# Nanobody variants against a Bacillota DUF1667 protein

The target was a DUF1667 domain-containing protein from Bacillota.

Target sequence: MKLTCIVCPLGCDIEIEEDDGKILNISGYNCPRGKLFAQTEFFNPQRMVTTIVSLDGADHPYLPVISDGEVPKKKLKHCIELLKTTRVQAPVTMGDIVLENILDTGINIIAAKTATLEK

Starting nanobody, numbered sequentially along the chain: QVQLQESGGGLVQAGGSLRLSCAASGSISSLLIMGWYRQAPGKQRELVAHSTSNGRTKYADSVKGRFTISRDNAKNTVYLQMNSLKPEDTAVYYCNAKDLDEHGILLQYWGQGTQVTVSS

The predicted pose of the binder on its target:
Amino acid sequence: MKLTCIVCPLGCDIEIEEDDGKILNISGYNCPRGKLFAQTEFFNPQRMVTTIVSLDGADHPYLPVISDGEVPKKKLKHCIELLKTTRVQAPVTMGDIVLENILDTGINIIAAKTATLEK
Amino acid sequence: QVQLQESGGGLVQAGGSLRLSCAASGSISSLLIMGWYRQAPGKQRELVAHSTSNGRTKYADSVKGRFTISRDNAKNTVYLQMNSLKPEDTAVYYCNAKDLDEHGILLQYWGQGTQVTVSS
Repeated sequence: MKLTCIVCPLGCDIEIEEDDGKILNISGYNCPRGKLFAQTEFFNPQRMVTTIVSLDGADHPYLPVISDGEVPKKKLKHCIELLKTTRVQAPVTMGDIVLENILDTGINIIAAKTATLEK
Repeated sequence: QVQLQESGGGLVQAGGSLRLSCAASGSISSLLIMGWYRQAPGKQRELVAHSTSNGRTKYADSVKGRFTISRDNAKNTVYLQMNSLKPEDTAVYYCNAKDLDEHGILLQYWGQGTQVTVSS
């Protein structure tokens, strides 16, 4: 597993040797915090959620959404599965909360576009 | 292509204030989230504050009550008012903006960074 370290201006290329979910070795870092960064990315990586939800009452059937922070990567699939069954009623304004505190992460899902009501 | 330009950094004594600005330019359709990250020597880059396009804000615990983010959507500009500055706030501050492209793919834009140095 290879990473670019973001904790210092050097941008070290870090390599993680791993076996069956365990770190065997971390190399390429130039400071203790680069090692800590690599351990954190290996055990608890974080990701933005981006997907679509079903949209009712507009001239198109889907609304793009984005999270307002990162969720644990291990929850990402479940977040997307939940959002596939989520419905939003037009009208909705960009930035509106579509789903609050998704899967107890403290992270909200917000509308990425405005959708107006179809007549 | 969006470009972010930070300004307002500098040297200030502890207890002082600075106001950072970040103006977005280029082919802008929308910027869903704009905010500030910082990176001190030997530390990871951390979120300082961000604002969504409809005005919801989030702050790092270490800056709550001292920093205020605000956003002028008409100017595609985000501001960070930093009050009661501490030596621990010394860092390079980076503007960040997030959007989605037409296919729903996350786009991120970063500024070049502005140095904030707080002396005791």

All structures and outcomes described here were computed, and none was checked by experiment.

## p.Ser30Phe

The CDR1 swap p.Ser30Phe reduced predicted binding, so the starting design remained the parent. Serine and phenylalanine both rested against target Met94. The ring found no additional partner, but the contacts did not explain why it did worse.

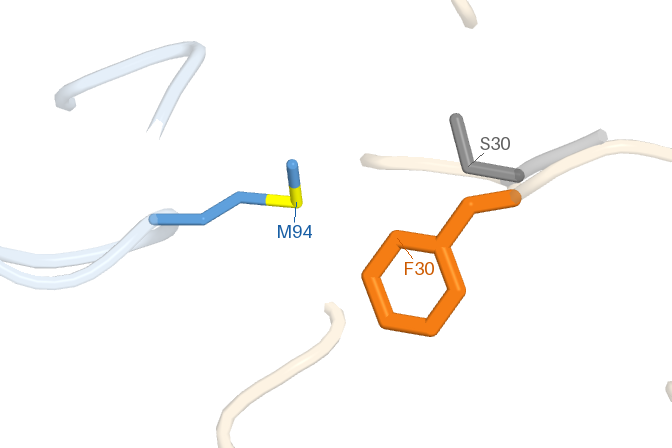
p.Ser30Phe beside target Met94, with the old binder laid onto the new pose, the old side chain gray, the new one orange and the target blue. The close-ups each come from a single predicted structure, whose polar contacts are dashed; only those that persist from model to model count as bonds in the text.

## p.Lys98Arg and p.Leu100Phe

Combining p.Lys98Arg and p.Leu100Phe in CDR3 put the variant far behind in the prediction. In the parent, Lys98 lay against target Met48, and Leu100 against target Thr50, Ile66 and Ala112. The variant could not be placed reliably. Crowding was plausible, though neither larger side chain could be singled out.

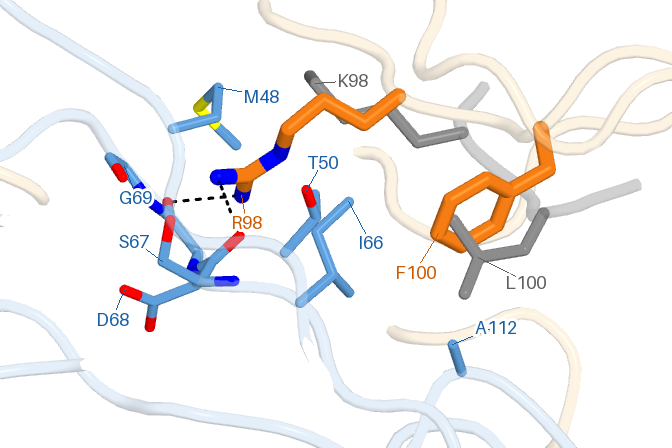
p.Lys98Arg and p.Leu100Phe with target Met48, Thr50, Ile66 and Ala112.

## p.Lys58Phe

The CDR2 swap p.Lys58Phe was predicted to diminish binding sharply. Although the parent's Lys58 only grazed target Ile107, no dependable complex emerged without it. That slight contact did not explain the loss; removing a positive charge near target Asp68 may have mattered.

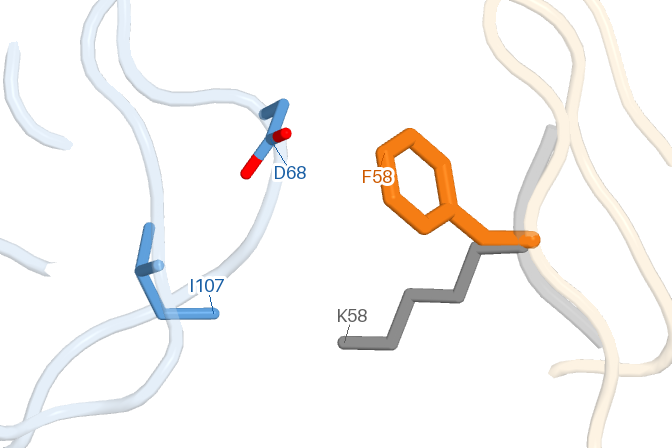
p.Lys58Phe overlaid on the parent's pose, with target Asp68 and Ile107.

## p.Asn54Thr and p.Leu100Lys

With p.Asn54Thr and p.Leu100Lys, the nanobody was expected to be a much weaker binder. Its CDR2 Asn54 had hydrogen-bonded to target Asp96 and the Gly95 backbone, while its Leu100 had covered the largely nonpolar patch around target Ile66. The variant's placement was uncertain. Burying a charge on that patch could have been costly, but the swaps were not separated.

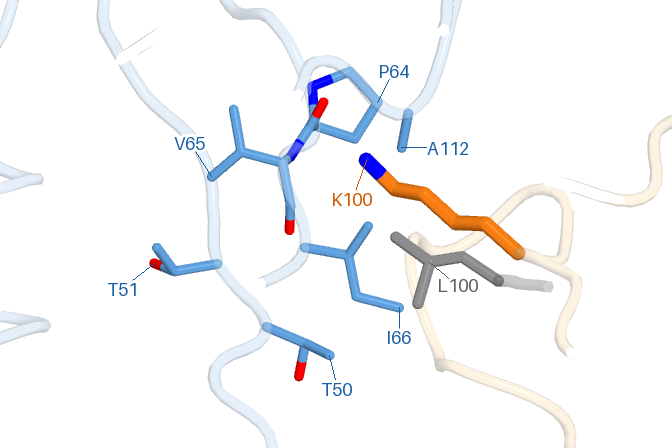
p.Leu100Lys overlaid on the parent's pose, with target Thr50, Ile66 and Ala112.

## p.Thr52Tyr and p.Leu106Phe

Predicted binding improved with p.Thr52Tyr and p.Leu106Phe, and this variant became the parent. In CDR2, Thr52 had touched only target Ile110. Tyrosine kept that contact, reached target Ile97 and Asp68, and hydrogen-bonded to Asp68 and Asn108. A ring with a polar tip appeared to suit this mixed surface.

In CDR3, Phe106 retained leucine's contact with target Met48 and added Thr50 and Ile66. Elsewhere, binder Gln44 gained a hydrogen bond to target Thr40, and binder Ser53 gained one to the target's Met94 backbone. Either swap, or both, could have produced the improvement.

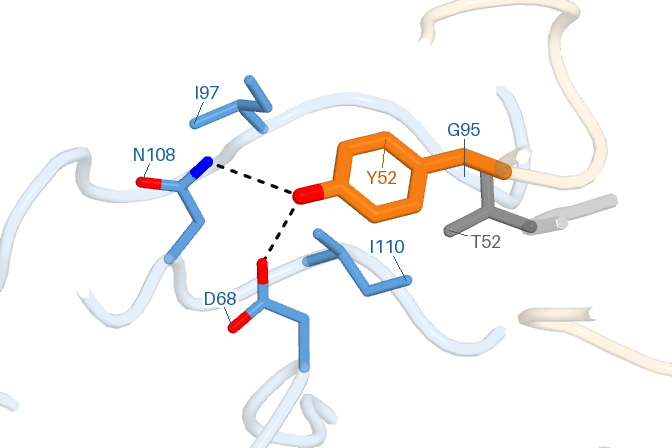
p.Thr52Tyr among target Asp68, Ile97, Asn108 and Ile110.

## p.Ser30Asp and p.Ile33Phe

The CDR1 pair p.Ser30Asp and p.Ile33Phe was expected to reduce affinity greatly. The parent's Ser30 had met target Met94, and its Ile33 had sat against target Asp68 and Ile110. No trustworthy arrangement was found for the variant, perhaps because of a charge beside methionine or an oversized ring at position 33.

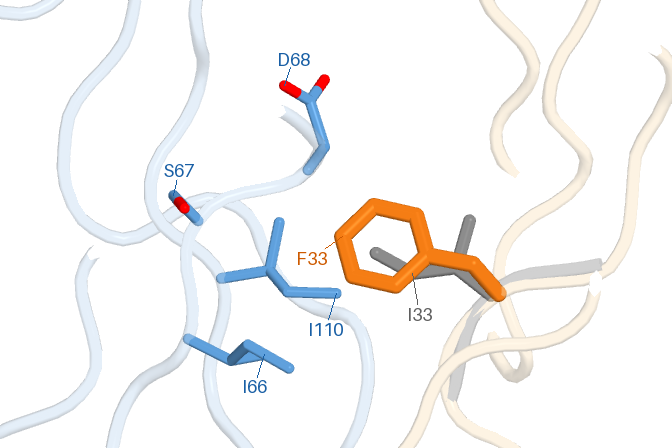
p.Ile33Phe overlaid on the parent's pose, with target Ile66, Asp68 and Ile110.

## p.Tyr52Lys

On its own, p.Tyr52Lys came out far behind in the prediction. Lysine could in principle have paired with target Asp68, yet the complex could not be modelled with confidence. A flexible, charged chain apparently could not replace the ring against target Ile97 and Ile110 and its hydrogen bonds to Asp68 and Asn108.

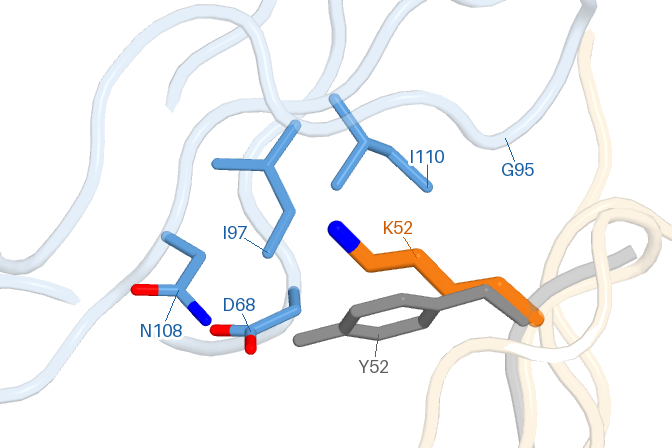
p.Tyr52Lys overlaid on the parent's pose, with target Asp68, Ile97, Asn108 and Ile110.

## p.Ser30Ile

Predicted binding was essentially unchanged by p.Ser30Ile, and the parent kept serine. Isoleucine only brushed target Met94, where serine had made fuller contact, and binder Gln44 lost its hydrogen bond to target Thr40. Extra hydrophobic bulk again seemed to offer nothing here.

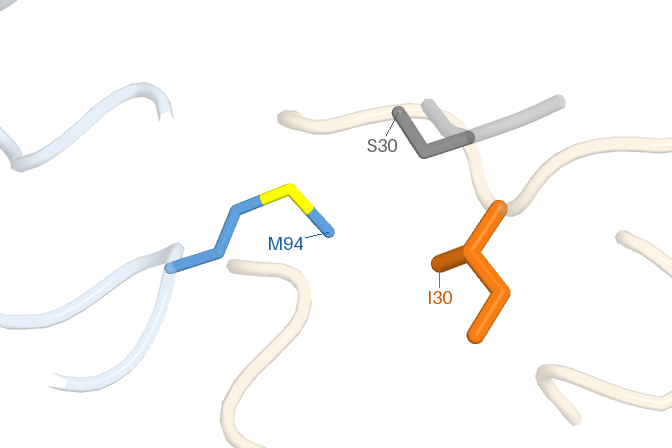
p.Ser30Ile beside target Met94.

## p.Leu32Phe and p.Asn54Tyr

Together, p.Leu32Phe and p.Asn54Tyr were predicted to diminish binding severely. Binder Leu32 had leaned on target Met94 and Ala112, and binder Asn54 had bonded to target Gly95 and Asp96. The variant had no convincing placement, suggesting too little room for one or both rings.

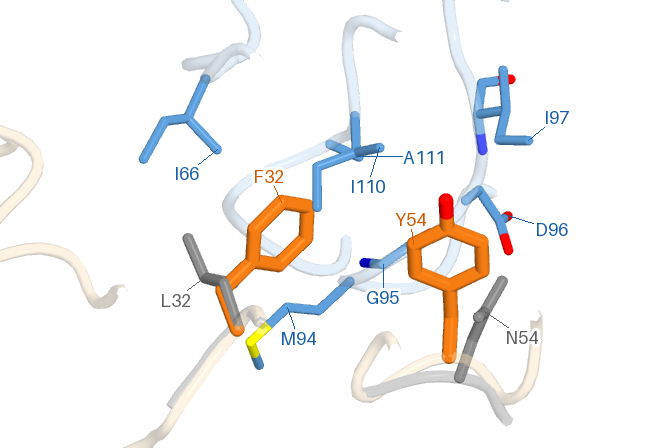
p.Leu32Phe and p.Asn54Tyr overlaid on the parent's pose, with target Ile66, Met94, Gly95 and Asp96.

## p.Leu32Arg and p.Tyr52Asn

A far weaker binder was expected from p.Leu32Arg with p.Tyr52Asn. The first swap put a charge where leucine had met nonpolar target Met94 and Ala112; the second removed the ring spanning target Asp68, Ile97 and Ile110. Either might have explained why no reliable complex was obtained.

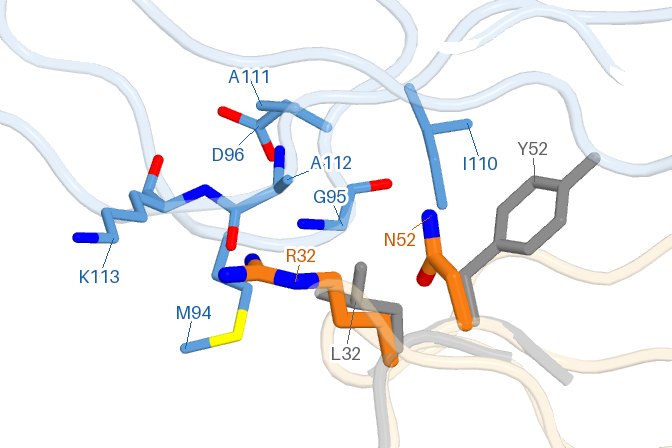
p.Leu32Arg and p.Tyr52Asn overlaid on the parent's pose, with target Met94, Ile110 and Ala112.

## p.Tyr52Gln and p.Asn54Gly

Predicted binding was greatly reduced by p.Tyr52Gln with p.Asn54Gly. The pair removed both the tyrosine that bonded to target Asp68 and Asn108 and the asparagine that bonded to target Gly95 and Asp96. The binding mode became uncertain, and this variant alone could not show which loss mattered.

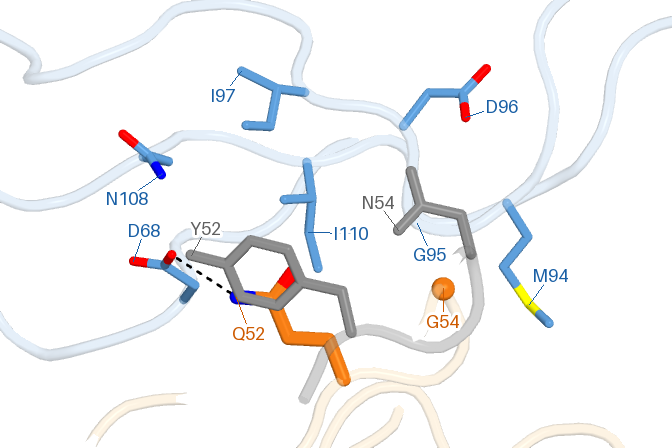
p.Tyr52Gln and p.Asn54Gly with target Asp68, Gly95, Asp96 and Asn108.

## p.Asn54Gly

Made alone, p.Asn54Gly came out ahead in the prediction and was carried forward. Glycine gave up asparagine's hydrogen bonds and only skimmed target Met94, Gly95 and Asp96, so the contacts did not explain the gain. Its small size or backbone freedom may have eased CDR2 against this target loop. The result also pointed to p.Tyr52Gln as the damaging swap in the preceding pair.

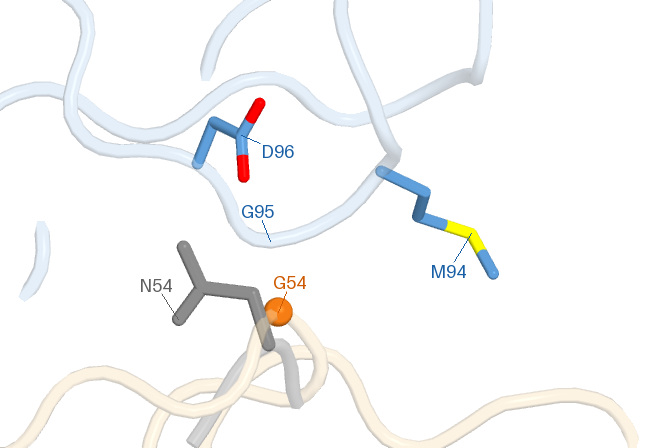
p.Asn54Gly beside target Met94, Gly95 and Asp96.

## p.Leu32Ile and p.Arg56Ala

The pair p.Leu32Ile and p.Arg56Ala was expected to enhance affinity, and both swaps entered the parent. Binder Ile32 kept leucine's contacts with target Met94 and Ala112 and added Ile66. Binder Ala56 still met target Ile97, although arginine's salt bridge to target Glu100 was gone.

The binder's Tyr52 also reached target Gly95, and its Gly54 formed a backbone-to-backbone hydrogen bond with target Met94. A closer fit may have outweighed the salt bridge, but neither swap was tested alone.

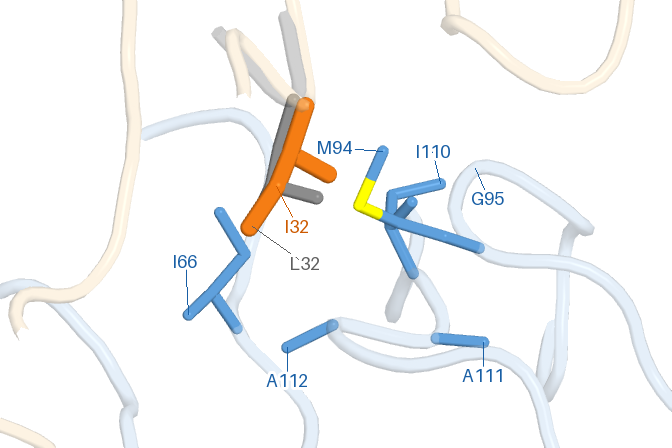
p.Leu32Ile among target Ile66, Met94 and Ala112.

## p.Gly54Asn

The reversal p.Gly54Asn sharply reduced predicted binding. Asparagine regained its hydrogen bond to target Asp96, but the backbone bond to target Met94 disappeared. Close main-chain approach seemed to be worth more here than a side-chain bond.

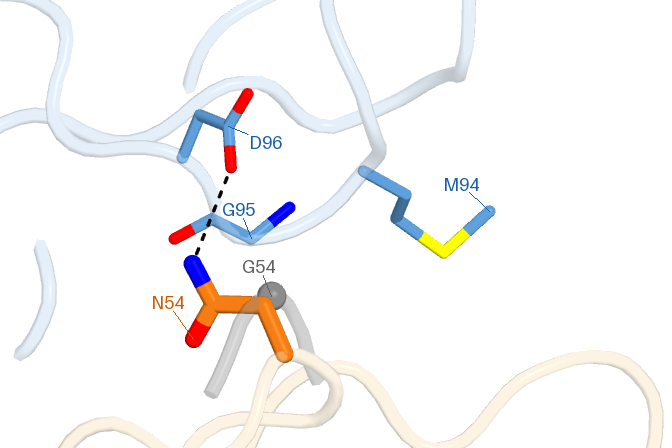
p.Gly54Asn beside target Met94, Gly95 and Asp96.

## p.Tyr52Phe and p.Lys98His

The variant carrying p.Tyr52Phe and p.Lys98His fell far behind in the prediction. Lacking the hydroxyl, binder Phe52 still touched target Asp68 and Ile110 but lost the hydrogen bonds and the contacts with Gly95 and Ile97. Binder His98 kept target Met48 and traded Asp68 for Ile66.

The nanobody shifted: its framework picked up target Glu70 and Asn44, while CDR1 let go of target Met94 and Ile66. The new contacts evidently did not compensate, and the blame could not be divided between the swaps.

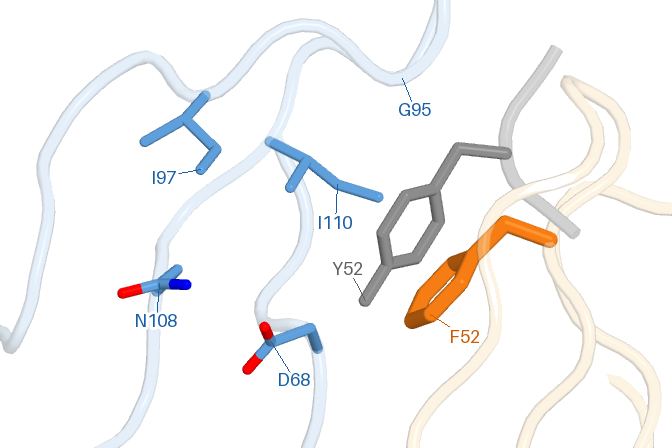
p.Tyr52Phe with target Asp68, Ile97, Asn108 and Ile110.

## p.Tyr52Thr and p.Ala56Ser

Introducing p.Tyr52Thr and p.Ala56Ser was predicted to diminish binding greatly. Binder Thr52 touched target Ile110 and bonded to the Gly95 backbone, but no longer reached Asp68, Ile97 or Asn108. Binder Ser56 made only glancing contact with target Ile97, and binder Gly54 lost its bond to target Met94. These losses apparently outweighed new contacts from binder Ile32 and Leu100 to target Ile110 and Thr50, respectively.

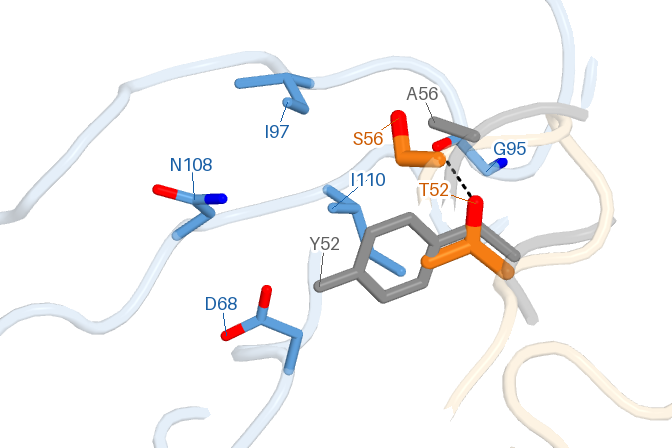
p.Tyr52Thr and p.Ala56Ser with target Asp68, Gly95, Ile97 and Ile110.

## p.His50Arg

The CDR2 swap p.His50Arg was expected to give a much weaker binder. Histidine had nestled against target Asp68 and hydrogen-bonded to its backbone. Arginine formed a salt bridge with it instead, while CDR1 lost contacts with target Met94, Ile66 and Ala112. The longer side chain may have gained its charge pairing at the expense of the surrounding fit.

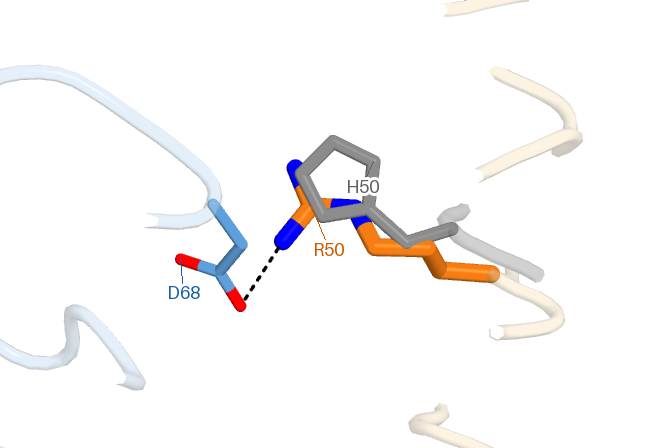
p.His50Arg beside target Asp68.

## p.Ser53Asp and p.Gly54Trp

A large reduction in predicted binding followed p.Ser53Asp with p.Gly54Trp. Both original residues had hydrogen-bonded to the target's Met94 backbone, and the variant could not be positioned with any certainty. Tryptophan may have blocked that close approach, or aspartate may have been repelled by target Asp96.

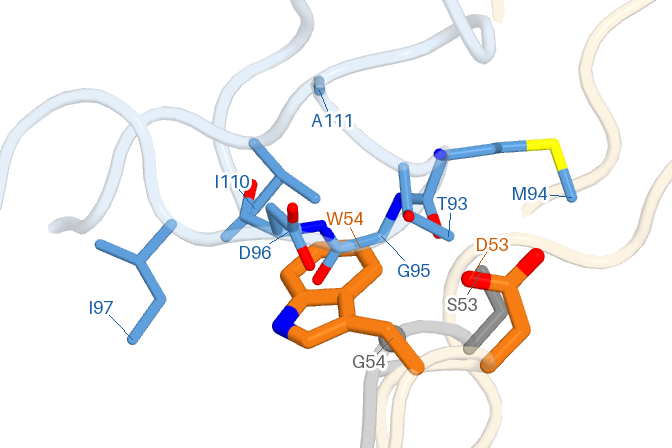
p.Ser53Asp and p.Gly54Trp overlaid on the parent's pose, with target Met94, Gly95 and Asp96.

## p.Lys98Thr

The swap p.Lys98Thr was expected to reduce affinity steeply. Lysine had stretched along target Met48 and Asp68, whereas threonine scarcely reached target Ile66. The nanobody shifted, losing the contacts of its Ser30 and Gly54 with target Met94 and of its Tyr52 with target Gly95. Lysine thus seemed to help keep the other loops seated.

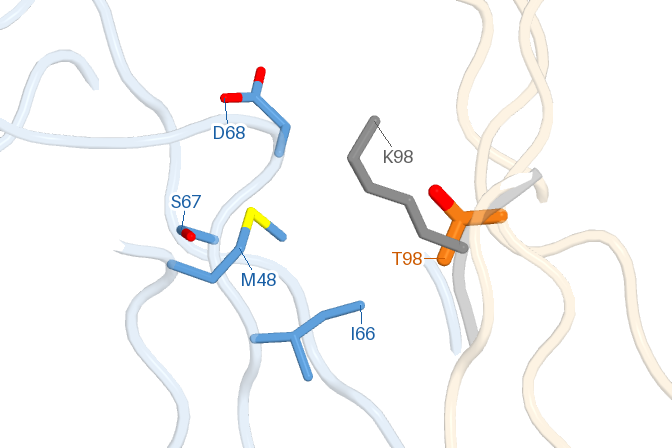
p.Lys98Thr with target Met48, Ile66 and Asp68.

## The resulting design

The best design carried p.Leu32Ile, p.Thr52Tyr, p.Asn54Gly, p.Arg56Ala and p.Leu106Phe. It came out far ahead of the start in the prediction, with a confidently modelled interface.

Final sequence: QVQLQESGGGLVQAGGSLRLSCAASGSISSLIIMGWYRQAPGKQRELVAHSYSGGATKYADSVKGRFTISRDNAKNTVYLQMNSLKPEDTAVYYCNAKDLDEHGIFLQYWGQGTQVTVSS

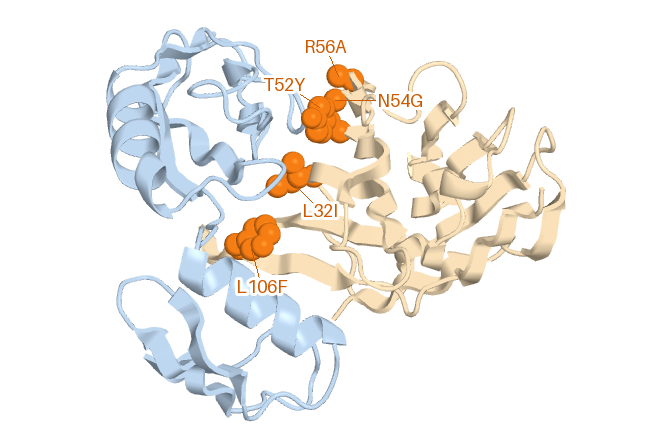
The whole final complex, with the target pale blue, the binder pale orange and the side chains that differ from the start as orange spheres.

## What the predictions favored

The predictions favored an interface centered on CDR2. Binder Tyr52 supplied a ring for target Ile97 and Ile110 and hydrogen bonds for Asp68 and Asn108; every variant that replaced it fell far behind. Target Asp68 was also engaged by binder His50, Lys98 and, through a salt bridge in the final model, Lys58. A single swap at each of these was costly.

Along the target's Met94 to Ile97 loop, the preferred binder residues were small: Ser53 and Gly54 for backbone hydrogen bonds, and Ala56 for nonpolar contact. Only glycine's benefit was isolated. Binder Ile32, Ile33, Leu100 and Phe106 provided hydrophobic cover across target Met48, Ile66, Met94, Ile110 and Ala112, while enlarging binder Ser30 brought no gain.

The predictions argued against charges at binder positions 32 and 100 and aromatic rings at 32, 33, 54 and 100, though that evidence came only from paired swaps. They also disfavored gaining a salt bridge or side-chain hydrogen bond at the cost of the loops' close fit.